Minibinder edits against a Bacteroidota Fur family transcriptional regulator

Target sequence: MNKQSATEILKKHMQRITEKRVVLLQFLMKHSKAYTLSEIEKNLSITMDRVTVYRTLQTFEIAGLITKLVDQRGVCMYMFNFEKHEGLSMHPHLHCSDCDEIVCLPCLPIEYLEKLKNYEIDDMYFLLNGKCKSCSNNDEN

Starting binder sequence: MRYLIILNVEFGKDPKFFELANATLTAYILVSSKDTAEEIAEVLREEFESKGYEVEVRIIELN

The two are predicted to dock like this:
Amino acid sequence: MNKQSATEILKKHMQRITEKRVVLLQFLMKHSKAYTLSEIEKNLSITMDRVTVYRTLQTFEIAGLITKLVDQRGVCMYMFNFEKHEGLSMHPHLHCSDCDEIVCLPCLPIEYLEKLKNYEIDDMYFLLNGKCKSCSNNDEN
Amino acid sequence: MRYLIILNVEFGKDPKFFELANATLTAYILVSSKDTAEEIAEVLREEFESKGYEVEVRIIELN
């Protein structure tokens, strides 16, 4: 799978290309997990005030570039929307906890998808969290 | 009204998904009906638990 640049994704979604939007989207794409607003604000490579970060995330959500999630404590989190097919993701993505790379994996086994076929689902995304094979080989003694 | 199902599955040391051990799967599923959310949560929980995995499911009402 070819990686798309943040600039190409912004163009595809009819978004203005600005440094702030590119940097924010790149951060979310590279660190493919859900982050709180505070975590995003603290880790950007450029200075963006909280209001600007929040409004940019809202714009990205409306445009379908990111998903807003709520964790078990009710805290809002944001993550990049990875590949979809007809509103449903056909394959999971592995986020490596060591190197932060995202790997697009083959489709889920059909028995899991078959159980869902008769329901009206608006969106679906599968994320694996773990160590990729390269990092797992290095984690041993 | 939208409902977000968050399913967390722990695979333990048995490398099932793509030969990954000690990994977790998080599924995010968005539906427009509470009844549908509850049905899907039950179906998926049963499927993964029947294979011996630990499963936690939450349904969050959005808006």

All structures and effects on binding described here were computed, not measured.

1. L20K+S32N+E47K was made on the starting binder, the first reference. Binder loop residues Leu20 and Ser32 had touched target Leu94 and hydrogen-bonded to target Asp122, respectively, while helical Glu47 lay against target Tyr112. The design was predicted to be strongly deleterious, and no reliable pose emerged. Putting a charge on a hydrophobic contact at position 20 may have contributed.

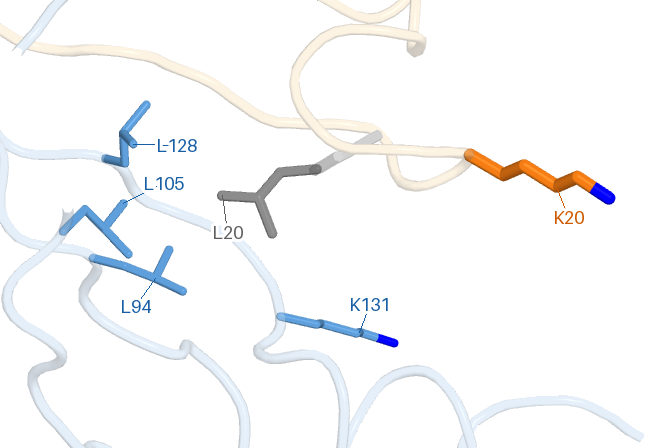
L20K laid onto the reference pose near target Leu94 and Leu128, with the old side chain gray, the new one orange and target residues blue. These views use one predicted model apiece and draw its polar contacts as dashes; the text counts only contacts that most of the models share.

2. L20E+L44I+R58F changed Leu20, helical Leu44, which packed against target Leu116, and Arg58, a third-strand residue with no lasting target contact. These edits were predicted to destabilize the complex severely. The binding mode was unresolved, but a carboxylate probably suited target Leu94 no better than lysine had.

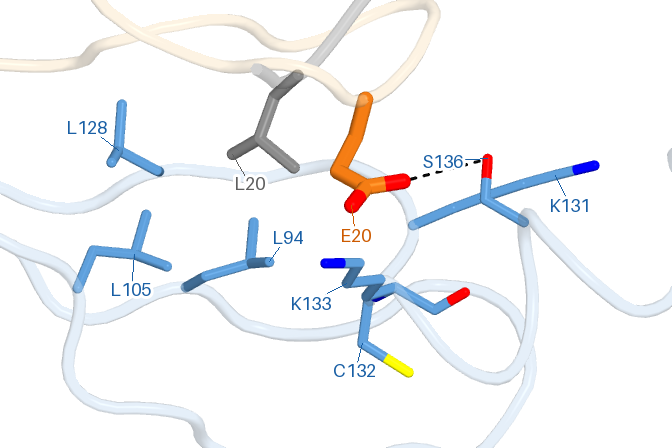
L20E beside target Leu94, Leu105, Leu128 and Lys131.

3. In F17I+L25F+L44E, loop residue Phe17 had rested on target Leu108, Pro109, Tyr112 and Leu128, second-strand Leu25 on target Phe126 and Leu128, and Leu44 on target Leu116. The combination was predicted to be very harmful and gave no dependable pose. Burying glutamate against Leu116 or losing the Phe17 ring could each have been costly.

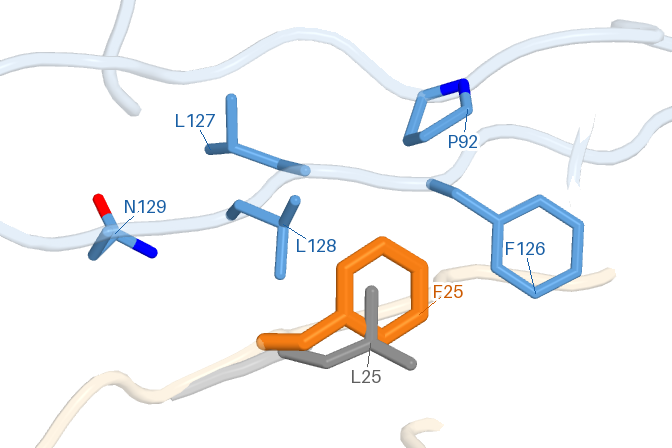
L25F superimposed on the reference pose, near target Phe126 and Leu128.

4. F18D+E19K+L30F altered Phe18, packed against target Pro92, Leu105, Pro106 and Leu128; Glu19, salt-bridged to target Lys133; and Leu30, backbone-paired with target Asp122 and Asp123. The design was expected to reduce affinity. Phe30 kept the pairing and reached target Leu69 and Tyr125, but Asp18 and Lys19 made no stable contacts, and binder Phe17 and Leu20 lost packing. The loop had apparently loosened.

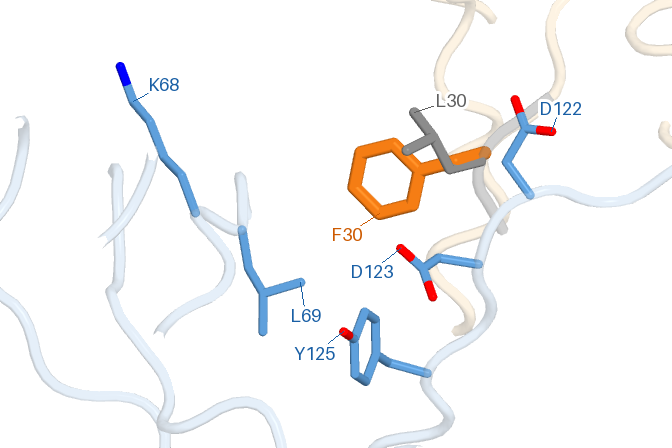
L30F with target Leu69, Asp122, Asp123 and Tyr125.

5. L20Y+T24F+I40W enlarged Leu20, Thr24, whose backbone bonded to target Asn129, and helical Ile40, which sat against target Leu116, Tyr119 and Ile121. A large loss of affinity was predicted. No convincing pose was found, perhaps because the rings crowded surfaces already fitted by smaller side chains.

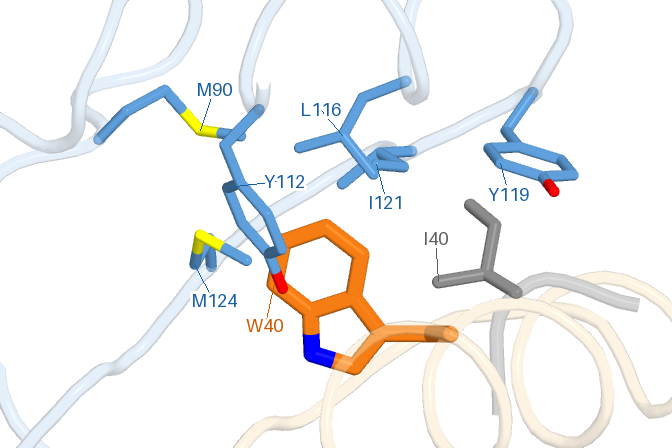
I40W among target Leu116, Tyr119 and Ile121.

6. F11A+F48L+R58L replaced first-strand Phe11, which grazed target Leu128, helical Phe48, which lay on target Tyr112, and the unengaged Arg58. This set was predicted to be deleterious. Leu48 still met Tyr112, Ala11 and Leu58 held no contact, and the binder loop traded target Leu108 and Pro106 for Pro109. The two phenylalanines may have helped support that loop.

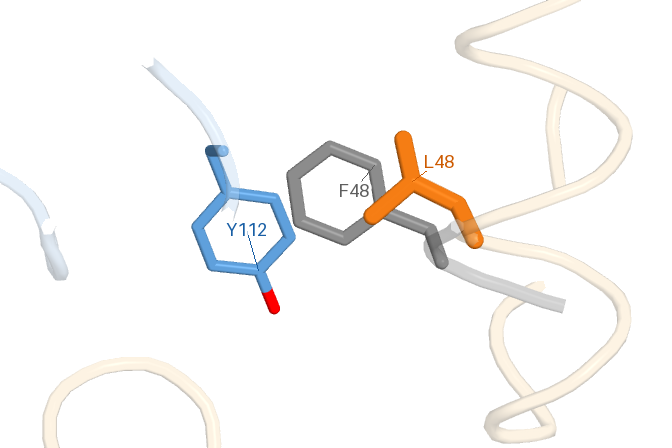
F48L against target Tyr112.

7. L25D+T26V+V31F lay along the binder's second strand, where Leu25 touched target Phe126 and Leu128, Thr26 was backbone-bonded to target Leu127, and Val31 touched target Ile121. The edits were predicted to destabilize the complex greatly, leaving its geometry uncertain. Aspartate was a plausible cause, being a poor strand former and costly to bury.

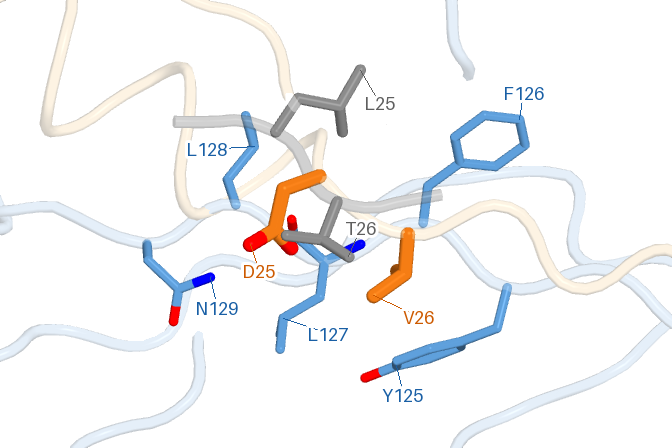
T26V and L25D laid onto the reference pose along target Tyr125 to Asn129.

8. L20M+I29V+I40L exchanged hydrophobic residues: Leu20 on target Leu94, Ile29 on target Ile121 and Met124, and Ile40 on target Leu116, Tyr119 and Ile121. The result was predicted to be harmful. Val29 kept its partners, but Met20 left Leu94 and only brushed target Leu105 and Lys131, while both Leu40 and Leu44 lost target Leu116. Shape seemed to matter as well as hydrophobicity.

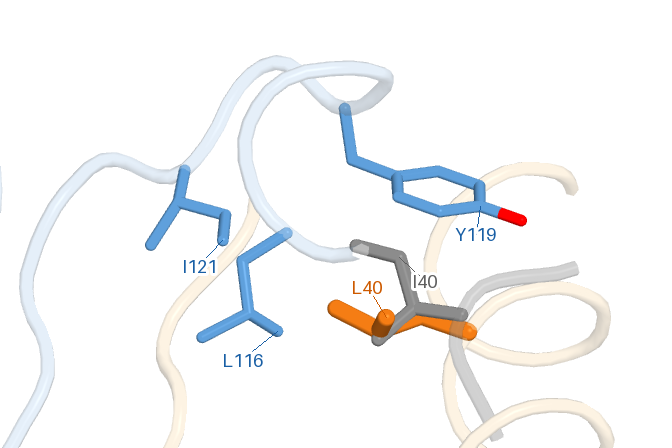
I40L beside target Leu116, Tyr119 and Ile121.

9. F11I+F18L+Y28T removed aromatic rings from Phe11, near target Leu128, from Phe18, on the target patch around Pro92, and from Tyr28, which packed and backbone-paired with target Tyr125. Affinity was predicted to fall. Thr28 added target Val70 and binder Lys51 gained a salt bridge to target Glu111, but Leu18 retained only Leu105. The poorer coverage of that patch probably outweighed the gains.

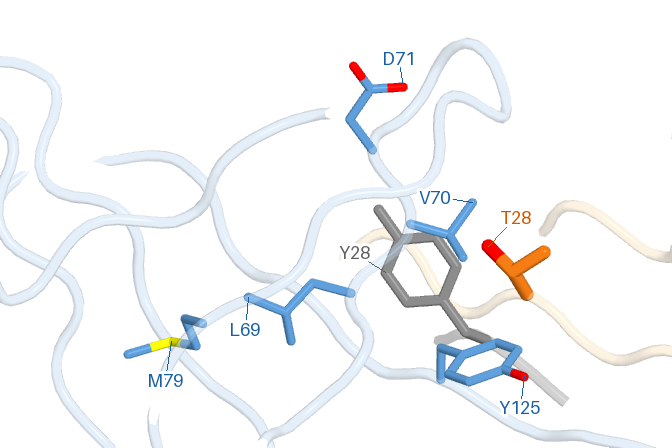
Y28T near target Val70 and Tyr125.

10. E47R+F48Q+R58K changed Glu47 and Phe48, both against target Tyr112, along with the noncontacting Arg58. The design was predicted to be highly deleterious and had no trustworthy pose. Glutamine may have covered Tyr112 poorly, and Arg47 may have been repelled by nearby target Lys115.

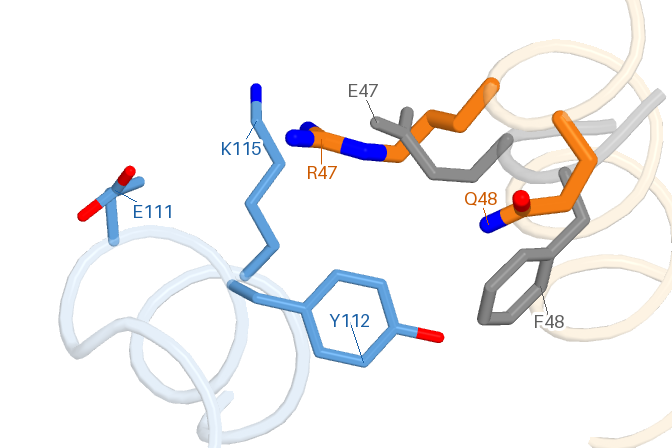
E47R and F48Q facing target Glu111, Tyr112 and Lys115.

11. F18G+N22G+Y28T edited Phe18 on its hydrophobic patch, Asn22, which had no regular partner, and Tyr28 on target Tyr125. Together they were predicted to destabilize the complex. Thr28 kept its backbone bond and touched target Val70, but neither glycine made contact, and binder Phe17 and Leu20 lost packing. As in design 4, removing Phe18 seemed to unsettle its neighbors.

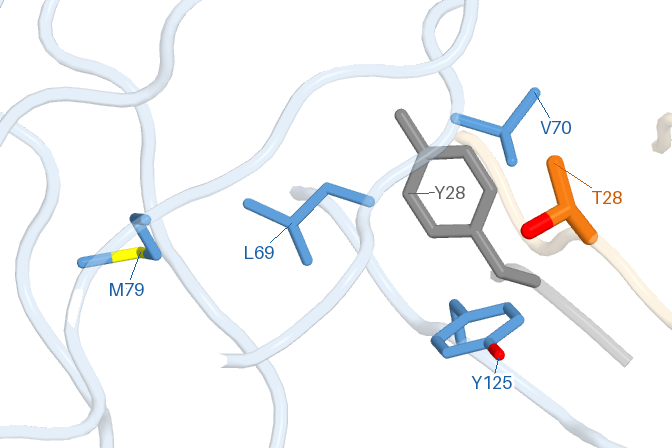
Y28T with target Leu69, Val70, Met79 and Tyr125.

12. T24I+L25F+Y28A changed second-strand residues Thr24, bonded to target Asn129, Leu25, on target Phe126 and Leu128, and Tyr28, on target Tyr125. The design was predicted to enhance affinity and became the reference. The backbone bonds survived, Phe25 additionally reached target Leu108, and Ala28 touched target Val70. Binder Ile6 met target Gly74, and binder Asn8 hydrogen-bonded to the backbone of target Gln72. A fuller fit at 25 and less bulk at 28 may have let the surfaces close together. The large loss in design 3 therefore probably involved its other edits.

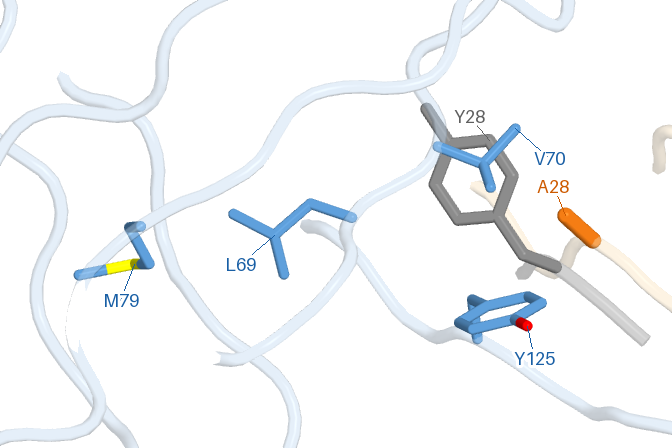
Y28A next to target Val70 and Tyr125.

13. F18G+I24T+F25L removed Phe18 from target Pro92, Leu105 and Pro106, and reverted Ile24, paired with target Asn129, and Phe25, on target Leu108, Phe126 and Leu128. This was predicted to be very harmful. Gly18 made no contact, Leu25 fell short of Leu108, and binder Phe17 lost target Tyr112. Ala28 evidently could not compensate for the thinner hydrophobic packing.

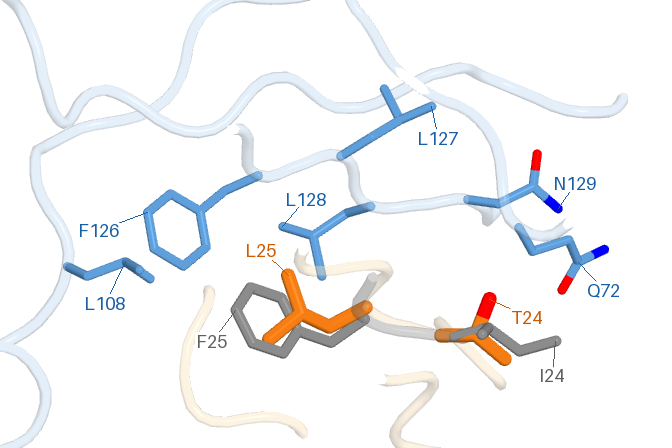
F25L and I24T near target Leu108, Phe126, Leu128 and Asn129.

14. L30Q+T36M+R58D replaced Leu30, on target Asp122 and Asp123, helical Thr36, on target Tyr119, and Arg58, which by now hydrogen-bonded to the backbone of target Gln72 and Arg73. The edits were expected to reduce affinity. Met36 added target Glu120, but Gln30 packed only on Asp122, Asp58 disengaged, and salt bridges to target Lys133 and Lys115 disappeared. Aspartate cannot donate hydrogen bonds as arginine does, which likely contributed.

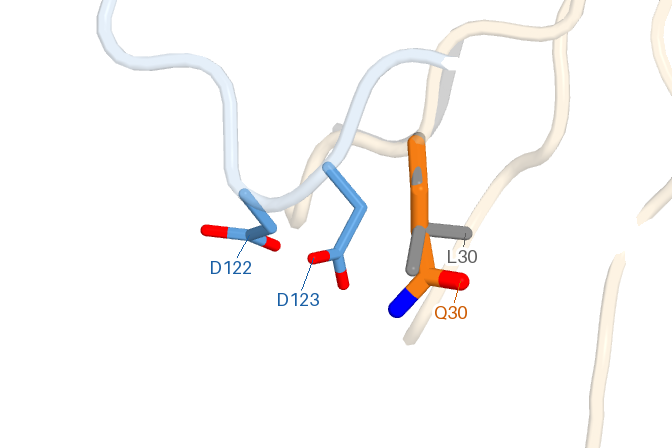
L30Q beside target Asp122 and Asp123.

15. L20E+A28W+T36V altered Leu20 on target Leu94, Ala28 on target Val70 and Tyr125, and Thr36 on target Tyr119. Marked destabilization of the complex was predicted, with no credible pose. Glu20 again placed a charge by a hydrophobic surface, and tryptophan may have obstructed the closer fit around position 28.

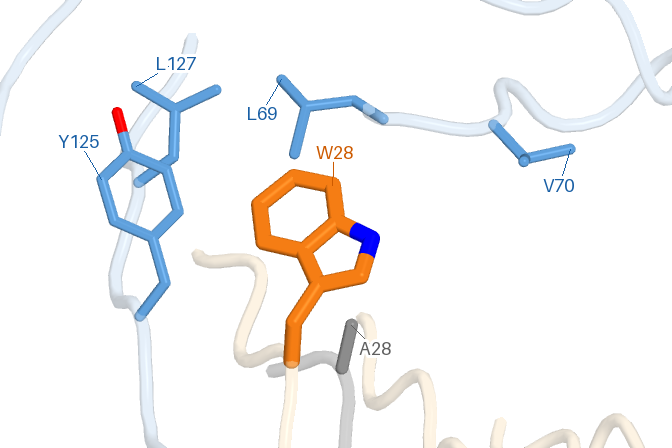
A28W with target Leu69, Val70, Tyr125 and Leu127.

16. L20V+S32K+K51D changed Leu20 on target Leu94, Ser32, hydrogen-bonded to target Asp122, and helical Lys51, which only skimmed target Tyr112. The design was predicted to be beneficial and replaced the reference. Val20 touched both Leu94 and target Leu128, Lys32 formed a salt bridge with Asp122, and Asp51 hydrogen-bonded to Tyr112. Binder Ala23 and Thr26 also gained target Leu128 and Asp71, respectively. Compact packing and complementary polar groups could both have helped, though no edit was tested alone.

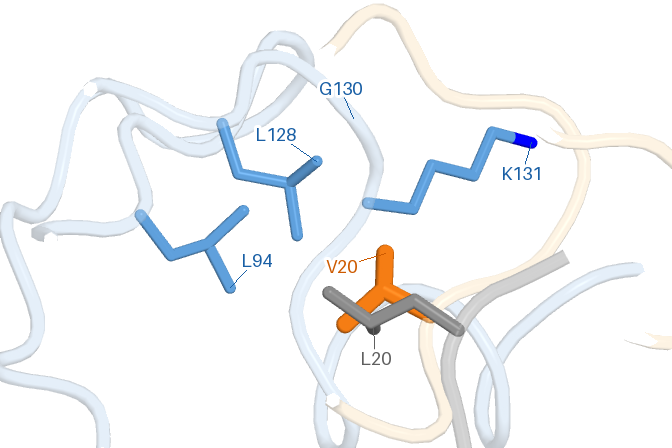
L20V near target Leu94, Leu128, Gly130 and Lys131.

17. R2S+F18L+E39D shortened Arg2, which had no persistent contact, Phe18, on target Pro92, Leu105, Pro106, Leu108 and Leu128, and helical Glu39, on target Tyr119. The combination was predicted to be deleterious. Asp39 kept Tyr119, but Leu18 lost Leu105 and Pro106, and binder Val20, Ala23 and Lys32 each gave up some packing. Leucine again seemed too small to span the patch.

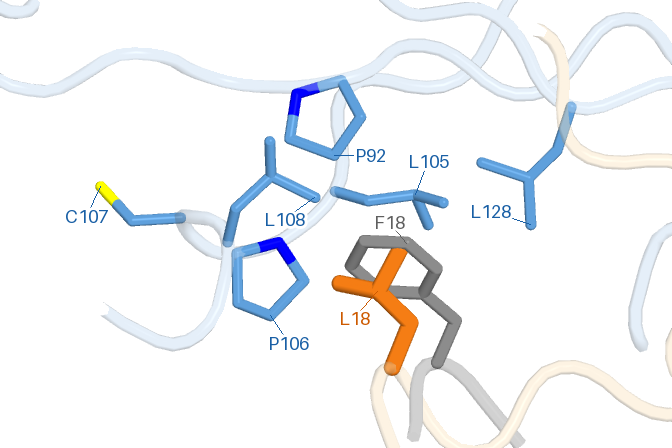
F18L among target Pro92, Leu105, Pro106, Leu108 and Leu128.

18. N8D+A27V+L30M edited Asn8, bonded to the backbone of target Gln72, Ala27, against target Phe126, and Leu30, on target Asp122 and Asp123. Lower affinity was predicted. Val27 and Met30 kept their partners, but Asp8 lost the hydrogen bond, and binder Thr26 and Arg58 lost target Asp71 and Arg73, respectively. Removing the amide donor probably loosened the hold on this target loop.

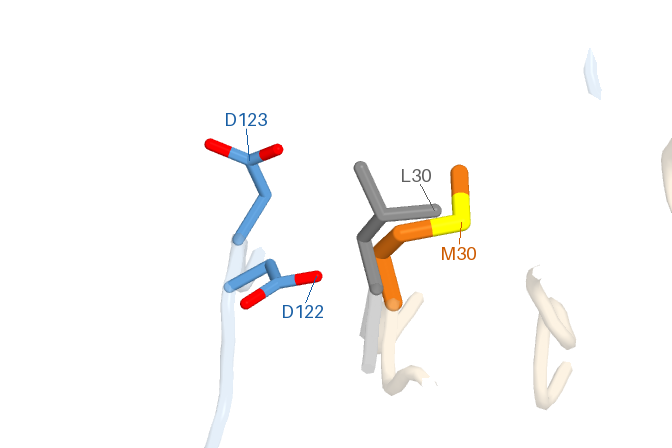
L30M against target Asp122 and Asp123.

Design 16 was the best overall. It carried L20V+T24I+L25F+Y28A+S32K+K51D, had a confidently modelled interface, and was predicted to enhance affinity greatly over the starting binder.

Final binder sequence: MRYLIILNVEFGKDPKFFEVANAIFTAAILVKSKDTAEEIAEVLREEFESDGYEVEVRIIELN

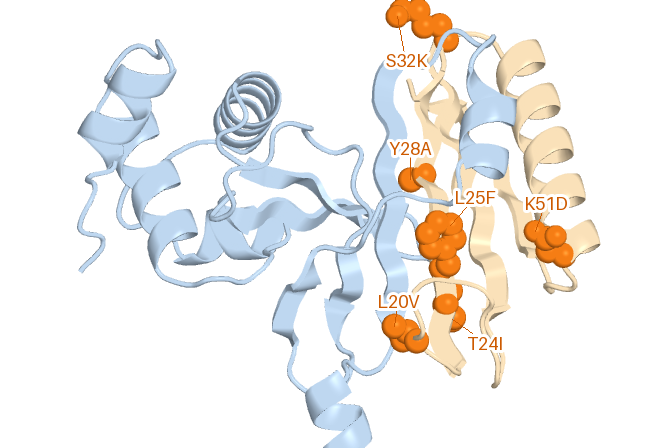
The final complex, with the target pale blue, the binder pale orange and side chains that differ from the start as orange spheres.

The predictions favored a binder whose residues 24 to 30 paired as a strand with target Asp122 to Asn129, flanked by hydrophobic packing. On one side, they favored phenylalanines at binder positions 17, 18 and 25, covering the target surface around Pro92, Leu105, Leu108 and Leu128, and a compact valine at 20 against Leu94. On the other, binder Ile40, Leu44 and Phe48 covered target Tyr112, Leu116, Tyr119 and Ile121. A small residue at 28 accompanied new contacts with target Val70 to Gly74, where the donors Asn8 and Arg58 bonded to the backbone. At the edges, the preferred polar pairs were binder Lys32 with target Asp122, Glu47 with target Lys115, and Asp51 with target Tyr112.

The predictions disfavored designs with charges at binder positions 20, 25 or 44, any tested replacement of Phe18, tryptophan at 28 or 40, a positive residue at 47, or aspartate at 8 or 58. Because edits always came in groups, these preferences were inferred from combinations.